# Antibody Fv changes against a Sel1 repeat-containing protein

The target was a Sel1 repeat-containing protein from Flavobacteriales, possibly just one domain of it: MINKNYWLLFLVLFCSCKNNKKNIKTNNDTVKAQSQSNILDSAKTITNSPSTSDYKLLSKKALNGNEDAYDELFYIFMDSNKMERTDSLMIYAKVMAEKFNYKKAYLDYFKALCEKYDIEANYPYYNIVDISKMPEDSKKAATKWLNKMLEKKIITKEQFDSIKK

The starting Fv, numbered sequentially along each chain: VH: QVQLKQSGPGLVQPSQSLSITCTVSGFSLTEYAVHWVRQSPGKGLEWLGVISSAGSTKYNTPFTSRLSINKDNSKSQVFFKMNSLQSNDTAIYYCARSLLAGASYLDYWGQGTLVTVSA VL: DILLTQSPVILSVSPGERVSFSCRASQSVKQRLHWYQQRTNGSPRLLIKYADKLMDGIPSRFSGSGSGTDFTLSINSVESEDIADYYCQQGSGSSFTFGAGTKLELK

Predicted starting complex, target first:
Amino acid sequence: MINKNYWLLFLVLFCSCKNNKKNIKTNNDTVKAQSQSNILDSAKTITNSPSTSDYKLLSKKALNGNEDAYDELFYIFMDSNKMERTDSLMIYAKVMAEKFNYKKAYLDYFKALCEKYDIEANYPYYNIVDISKMPEDSKKAATKWLNKMLEKKIITKEQFDSIKK
Amino acid sequence: QVQLKQSGPGLVQPSQSLSITCTVSGFSLTEYAVHWVRQSPGKGLEWLGVISSAGSTKYNTPFTSRLSINKDNSKSQVFFKMNSLQSNDTAIYYCARSLLAGASYLDYWGQGTLVTVSA
Amino acid sequence: DILLTQSPVILSVSPGERVSFSCRASQSVKQRLHWYQQRTNGSPRLLIKYADKLMDGIPSRFSGSGSGTDFTLSINSVESEDIADYYCQQGSGSSFTFGAGTKLELK
Repeated sequence: MINKNYWLLFLVLFCSCKNNKKNIKTNNDTVKAQSQSNILDSAKTITNSPSTSDYKLLSKKALNGNEDAYDELFYIFMDSNKMERTDSLMIYAKVMAEKFNYKKAYLDYFKALCEKYDIEANYPYYNIVDISKMPEDSKKAATKWLNKMLEKKIITKEQFDSIKK
Repeated sequence: QVQLKQSGPGLVQPSQSLSITCTVSGFSLTEYAVHWVRQSPGKGLEWLGVISSAGSTKYNTPFTSRLSINKDNSKSQVFFKMNSLQSNDTAIYYCARSLLAGASYLDYWGQGTLVTVSA
Repeated sequence: DILLTQSPVILSVSPGERVSFSCRASQSVKQRLHWYQQRTNGSPRLLIKYADKLMDGIPSRFSGSGSGTDFTLSINSVESEDIADYYCQQGSGSSFTFGAGTKLELK
């Protein structure tokens, strides 16, 4: 139960931008995050959640372009709450996509952005996606991201056109 | 290049101890976990335990009373010790690497150490 | 512990044929199912992680699919170098388990 609240706190700050107003938009439900508690030696790693030290290691590696570390974080976040599946994942996916050209991360970012606004996105069924419901600023950002995916041939023109904007 | 090299094969008398050293290169033991897995005709591939990057250990339940895993980060070595061997402990023993101690896959494996426990 | 049941025990095929290996978990492992190849006298080699992610250096004729409890490894055109045993593996917090393996042989 308690194991995930500590993760959020530890991640927050390396927007590396420790001095540029890293205006972190915290969700009020972070308090109920998962548990940490390592009561004894290794006994509690029996939970399906990674330890704090494992998480810090994965975070560092993913932000430096390690695809295996990113994939581990992806599956950890997918097993967690909505904020981790969306806002937290998007931080890593954006870096992996834009800085390191990881194709999977482009798709992961867009799907997470859709979930953030309760829009169904289920690859490869692009025709069910309707971003017209997003707030205008978010819709502009999503459209810009979709154009990047089209330009990099991560999605086809047909797929791009099928998404309702 | 990621490599895990294990100390050579062994013949062990019943009730004696087995020791295997896994020497790693191409990665740091402070960044990766090392698992031990054995393979036998009767039980196939069987996970024995792990030492995490931070040095914490976890052992598969049947082995908790007789298995010890330690490491020396500066020498890039992981030490496997198992006590009270019997004939059904005859197997090939592997060390293998993962990013995480739990919920993970084993991306690089040692060459294996054949251990024969005499009848 | 989560039991992984692999079938069949042996696959006999001709070169160039498509082959599929089955792995069934006793409870859901979501997508945390991994596949290994082991050639005679060799160590296991990771082929696929998380059900469907092909590892670097593994030929594209290998693919994986499935989630939950039913998983498949496929080779779309078997080559002689593919003769090996194939194992599935899951890792949930308390322990790792492996299937008993499927042996691939050529006719």

All structures and binding outcomes here were computed, and none was measured.

## CDR-L2 and CDR-H3 around target E72

The first mutant was light-chain Y50I, replacing a tyrosine that hydrogen-bonded to target E72 and lay against E72 and Y75. It was expected to be a weaker binder than the starting design. Isoleucine kept only the Y75 contact, and the shifted pose cost salt bridges to target D71 and D79, although light-chain R32 found E72. The tyrosine's ring and hydroxyl probably helped seat the neighboring residues.

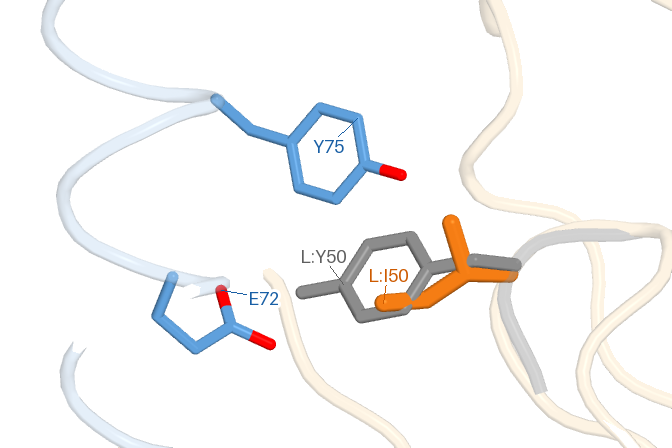
Light-chain Y50I beside target E72 and Y75, with the old side chain gray, the new one orange and target residues blue. Only one of the repeated predictions is pictured each time, with dashes for its possible hydrogen bonds; the text counts only contacts that most of the models share.

Heavy-chain A103S changed an alanine that only grazed target E72. The model rated this mutant more likely to bind, and it became the incumbent. Serine hydrogen-bonded to E72, as did heavy-chain Y105 in the adjusted pose. A small hydroxyl donor plausibly suited that carboxylate, outweighing some lost CDR-H1 packing on target L57 and K61.

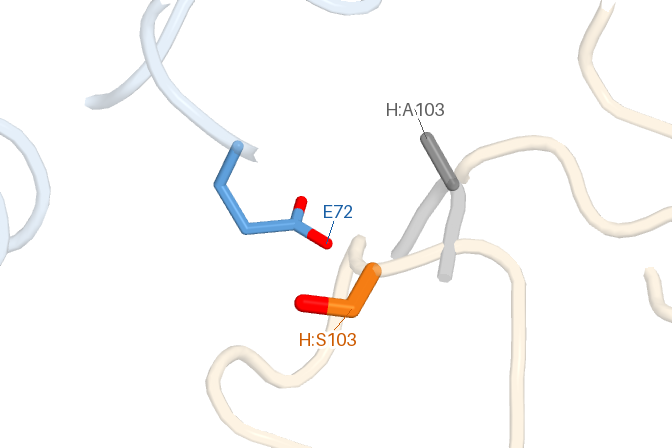
Heavy-chain A103S with target E72.

## CDR-H2, CDR-L1 and CDR-L3 at the rim

Heavy-chain A54E came paired with light-chain K30G. The alanine had no lasting target contact, while the lysine formed a salt bridge with target D79. A weaker binder than the incumbent was expected. In a different pose, the glutamate just brushed target S53 and the glycine held nothing. The lost bridge may have mattered, but neither change was tested alone.

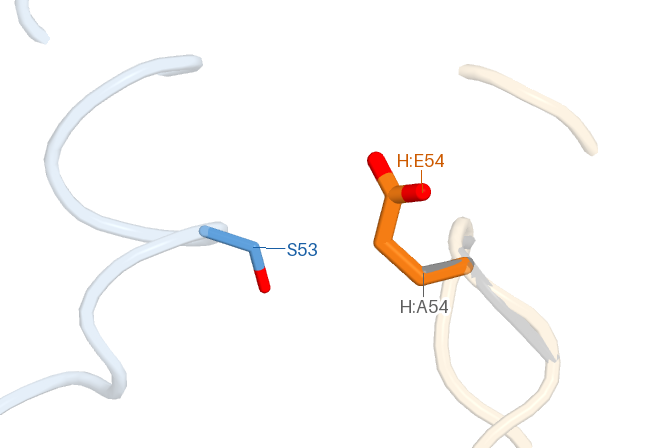
Heavy-chain A54E with target S53.

Light-chain S92A/G93S altered two residues that made no regular contact in the incumbent. By the model, binding was about as likely as before. The pose changed, yet the new residues merely skimmed target N48 and I46, respectively, apparently adding little.

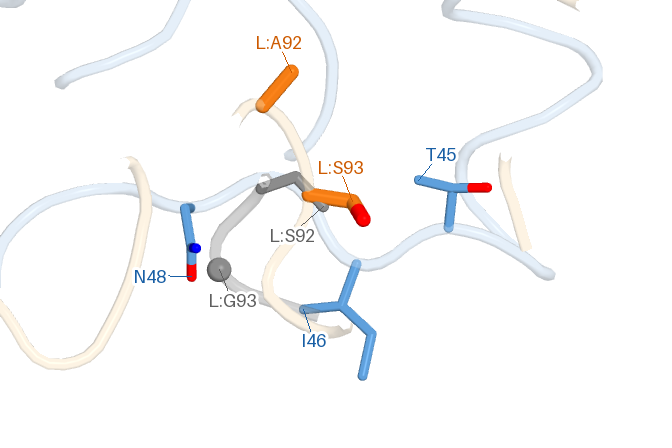
Light-chain S92A/G93S with target T45, I46 and N48.

Light-chain S92A was then tried alone, again replacing the unengaged serine. Expected binding stayed level, so the incumbent stood. The alanine's backbone hydrogen-bonded to target N48 in a different pose, a contact that brought no evident benefit.

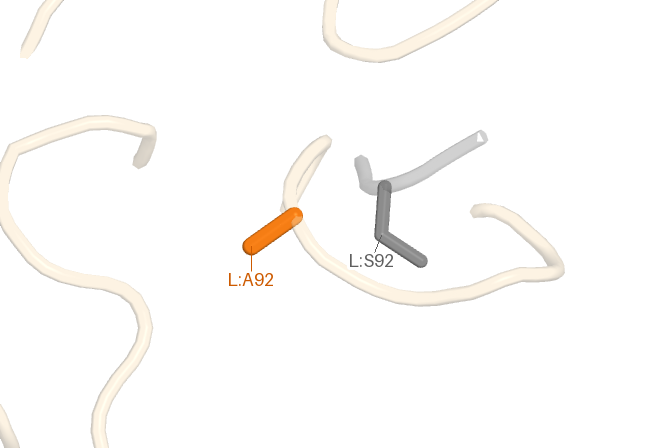
Light-chain S92A, with no target residue near enough to draw.

## The hydrophobic patch and the acidic face

Heavy-chain L100V shortened a leucine resting on target D54 and L58. This mutant was expected to be a stronger binder and took over as the incumbent. The Fv settled differently, with valine keeping those contacts and adding target L57. Its compact, branched shape may have fitted the helix surface more closely.

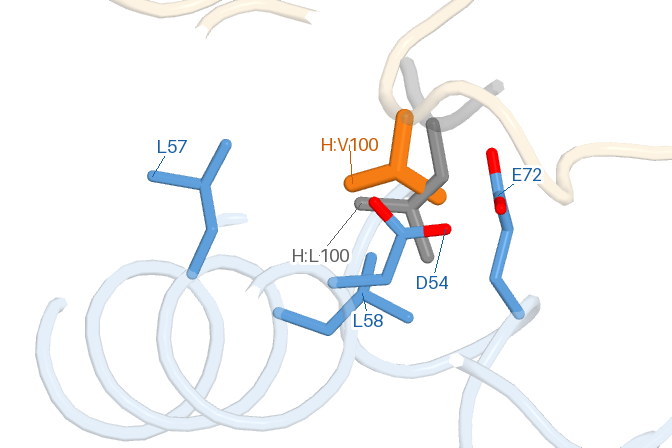
Heavy-chain L100V with target D54, L57, L58 and E72.

Light-chain R32Y/K53M removed two positive charges. R32 had a salt bridge to target D79 and a hydrogen bond to the Y75 backbone; K53 had a salt bridge to target D71 and a hydrogen bond to Y102. The pair was more likely to bind, by the model, and both changes were carried forward.

The tyrosine kept the backbone bond, packed against Y75 and D79, and hydrogen-bonded to D79. The methionine lay against target D71 and K104, while light-chain K49 gained a salt bridge to D71. Added packing, with the acids still partnered, could explain the gain, though the credit could not be divided between the changes.

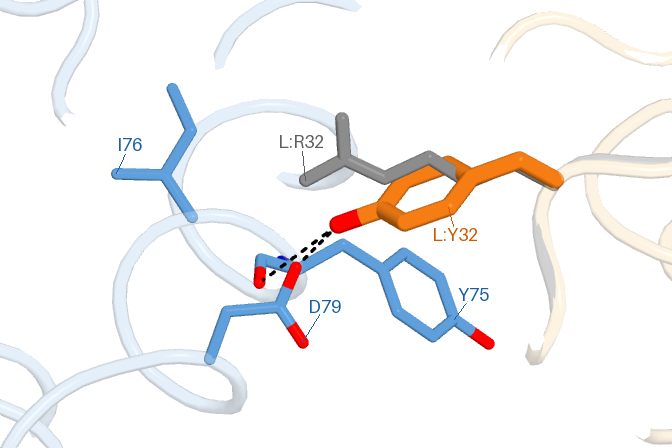
Light-chain R32Y with target Y75, I76 and D79.

Heavy-chain L99G stripped away a side chain that sat against target L58 and D68. The expectation was a far weaker binder. Glycine made no stable contact, and the Fv adopted another pose. The leucine was probably an anchor, and glycine may also have loosened CDR-H3.

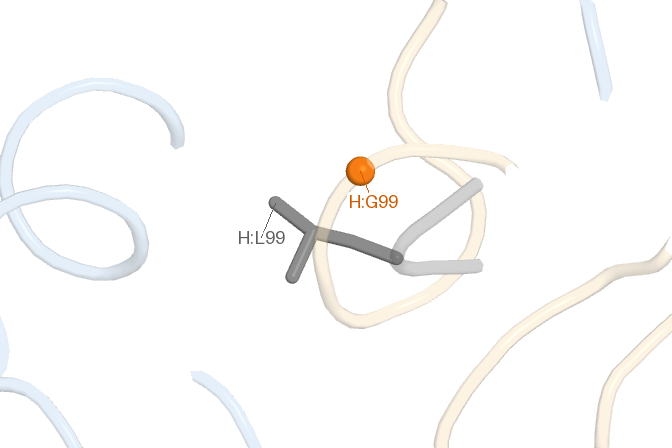
Heavy-chain L99G, with no target residue within drawing range.

## The edge of CDR-L1

Light-chain K30N replaced the lysine bridging to target D79. The model found this mutant about as likely to bind as the incumbent. Asparagine hardly reached D79, suggesting that the bridge was dispensable here, perhaps because light-chain Y32 could also serve that carboxylate.

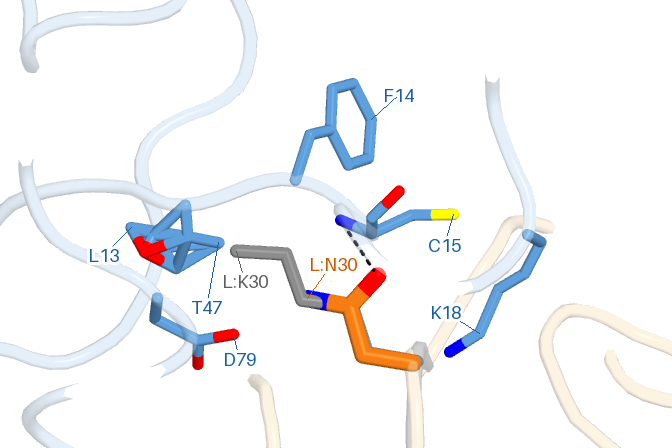
Light-chain K30N with nearby target residues, including K18, T47 and D79.

Light-chain S28Y put a large ring where serine had no consistent contact. Expected binding hardly moved, and the incumbent stayed. The tyrosine only brushed target I46, and light-chain K30 gained packing on D79. The ring was probably too peripheral to bury much surface.

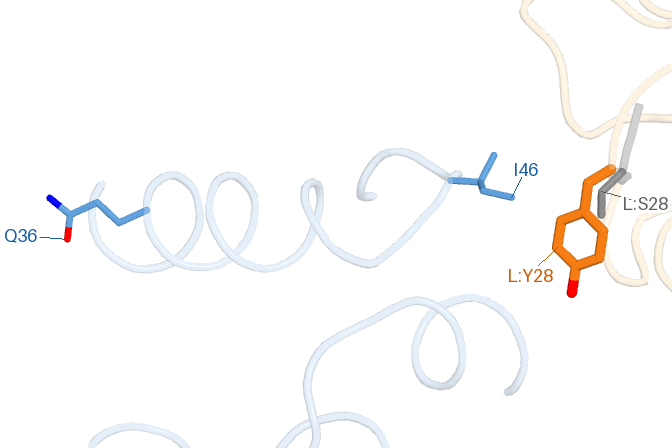
Light-chain S28Y with target Q36 and I46.

## CDR-H3 and CDR-L1 along the E72–D79 stretch

Heavy-chain Y105L was combined with light-chain K30G. The tyrosine had grazed target D68, and the lysine was paired with D79. This combination was less likely to bind, by the model. The new leucine packed on target E72 and heavy-chain L99 gained contacts, but the glycine touched nothing steadily and heavy-chain E31 lost its backbone bond to target K61. Since K30N was tolerated, charge loss alone seemed an incomplete explanation; glycine's flexibility or the leucine could have contributed.

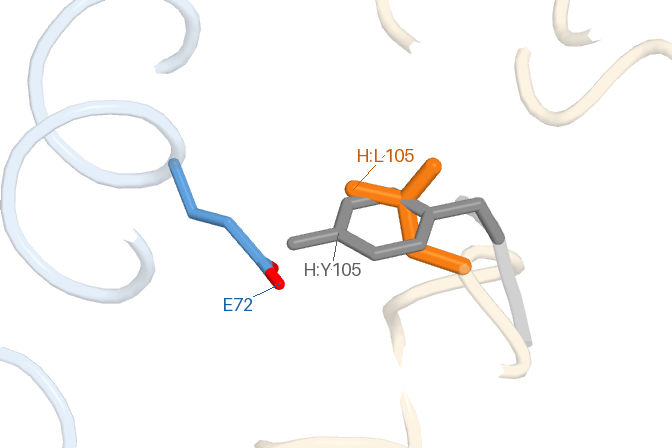
Heavy-chain Y105L with target E72.

Heavy-chain S103R exchanged the serine hydrogen-bonded to target E72 for a long cation. The mutant was expected to be a weaker binder. Arginine reached past E72 to lie on target I76 and form a salt bridge with D79, while heavy-chain V100 lost target L57 and heavy-chain G102 lost its backbone bond to target D54. The bulk probably displaced CDR-H3, costing more than the new bridge repaid.

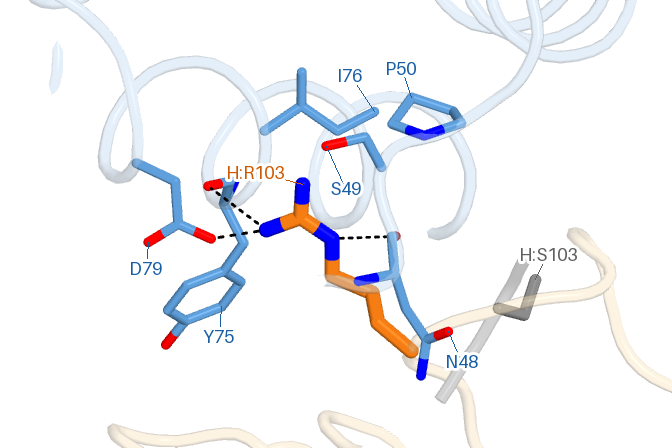
Heavy-chain S103R with target residues including Y75, I76 and D79.

Heavy-chain Y105F and light-chain Y32F together removed two hydroxyls. Y105 had been in marginal contact with target D68, whereas Y32 packed on and hydrogen-bonded to both D79 and Y75, the latter through its backbone. The model judged binding far less likely. F32 lay against target N48 and Y75 without those bonds, F105 grazed E72, and light-chain K49 and M53 lost their packing on D71. Losing the polar group at 32 was a plausible cause, but it was not isolated.

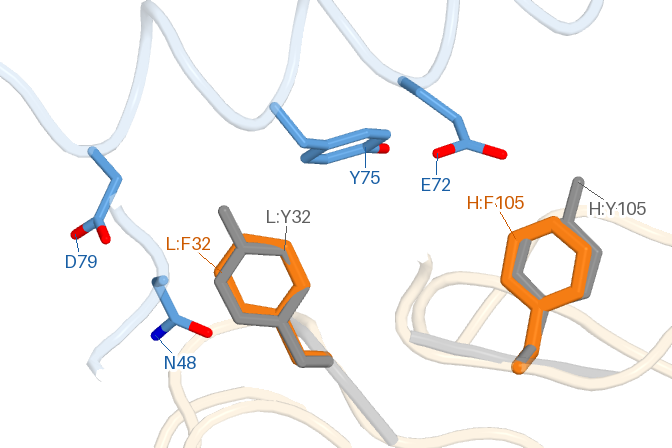
Light-chain Y32F and heavy-chain Y105F with target N48, E72, Y75 and D79.

## CDR-L3 near the target's N-terminus

Light-chain S94P changed a serine that scarcely met target M1. It was expected to be neither a stronger nor a weaker binder. Proline made no lasting contact, so this spot seemed to contribute little.

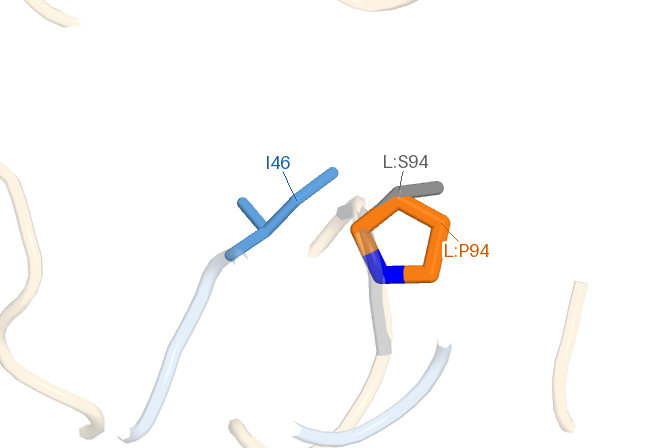
Light-chain S94P with target I46.

Light-chain S94R replaced the same serine and its faint M1 contact. The modelled likelihood of binding was again about unchanged, leaving the incumbent in place. Arginine found no steady partner either, consistent with a position outside the working interface.

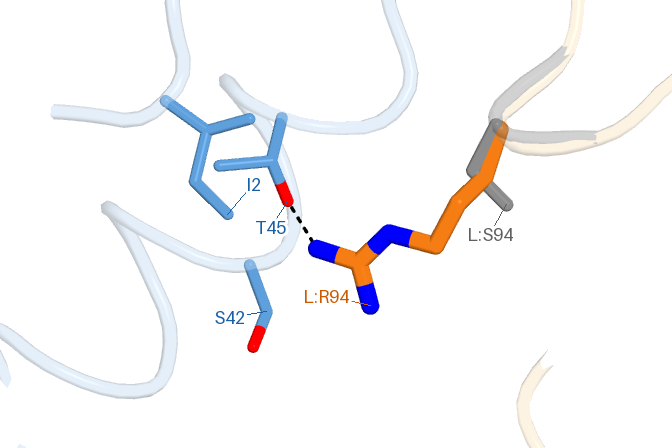
Light-chain S94R with target I2, S42 and T45.

## Light-chain 32 and heavy-chain 100

Light-chain Y32H swapped out the tyrosine that packed against and hydrogen-bonded to target Y75 and D79. Binding was expected to be comparable, and the tyrosine was retained. Histidine kept only the D79 hydrogen bond, and light-chain K30 lost its bridge, but heavy-chain L99 and Y105 gained packing on target E72. A smaller polar ring apparently sufficed, perhaps helped by that compensation.

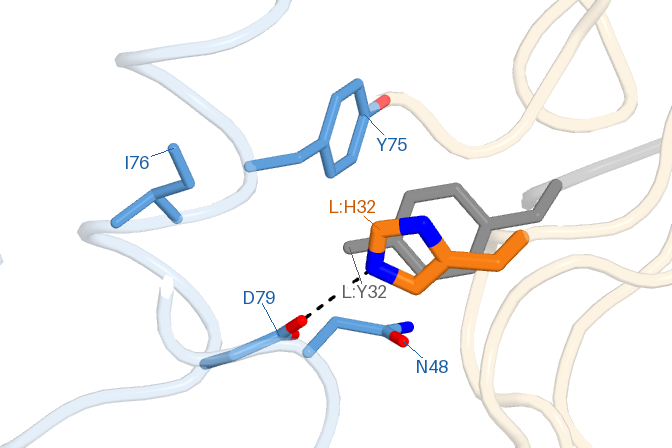
Light-chain Y32H with target N48, Y75, I76 and D79.

Heavy-chain V100A with light-chain Y32N shrank both the valine on target D54, L57 and L58 and the tyrosine on target Y75 and D79. The result was expected to be a weaker binder. Alanine lost L57, and asparagine made only slight contact with D79. Either reduction could have been responsible.

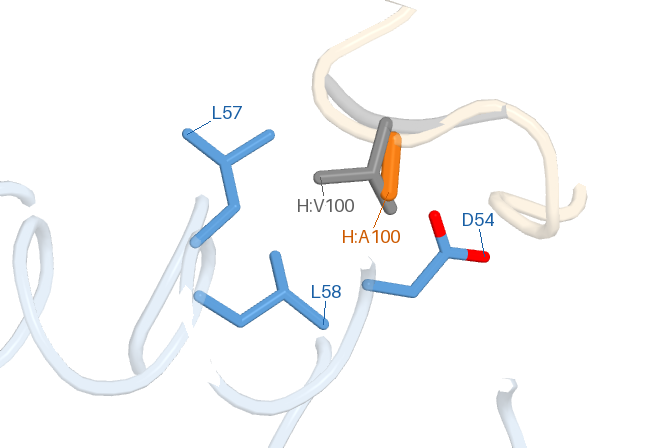
Heavy-chain V100A with target D54, L57 and L58.

## What the target favored

The best design carried heavy-chain L100V/A103S and light-chain R32Y/K53M. It had a confidently predicted interface and was expected to be a far stronger binder than the start.

Its sequence was: VH: QVQLKQSGPGLVQPSQSLSITCTVSGFSLTEYAVHWVRQSPGKGLEWLGVISSAGSTKYNTPFTSRLSINKDNSKSQVFFKMNSLQSNDTAIYYCARSLVAGSSYLDYWGQGTLVTVSA VL: DILLTQSPVILSVSPGERVSFSCRASQSVKQYLHWYQQRTNGSPRLLIKYADMLMDGIPSRFSGSGSGTDFTLSINSVESEDIADYYCQQGSGSSFTFGAGTKLELK

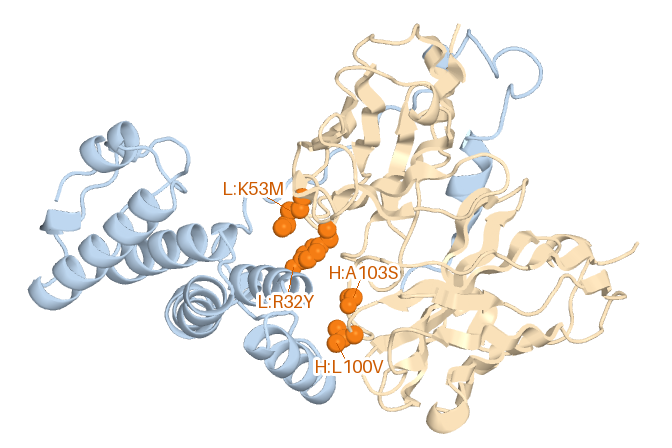
The final complex, with the target pale blue, the binder pale orange and side chains differing from the start as orange spheres.

In the heavy chain, the predictions favored leucine at 99 against target L58 and D68, compact valine at 100 against D54, L57 and L58, and a small hydrogen-bond donor at 103 for E72. In the light chain, they favored tyrosine at 50 against target Y75 and a polar ring, tyrosine or histidine, at 32 for D79. Methionine at 53 accompanied the gain with Y32, while light-chain K49 paired with target D68 and D71.

The predictions argued against glycine at heavy-chain 99, arginine at heavy-chain 103 and isoleucine at light-chain 50. Glycine at light-chain 30 and phenylalanine or asparagine at light-chain 32 were suspect, though tested only in pairs. Changes at light-chain 28 and 92–94 offered little. Despite the acidic surface, close packing and well-placed hydrogen bonds appeared to matter more than extra positive charge.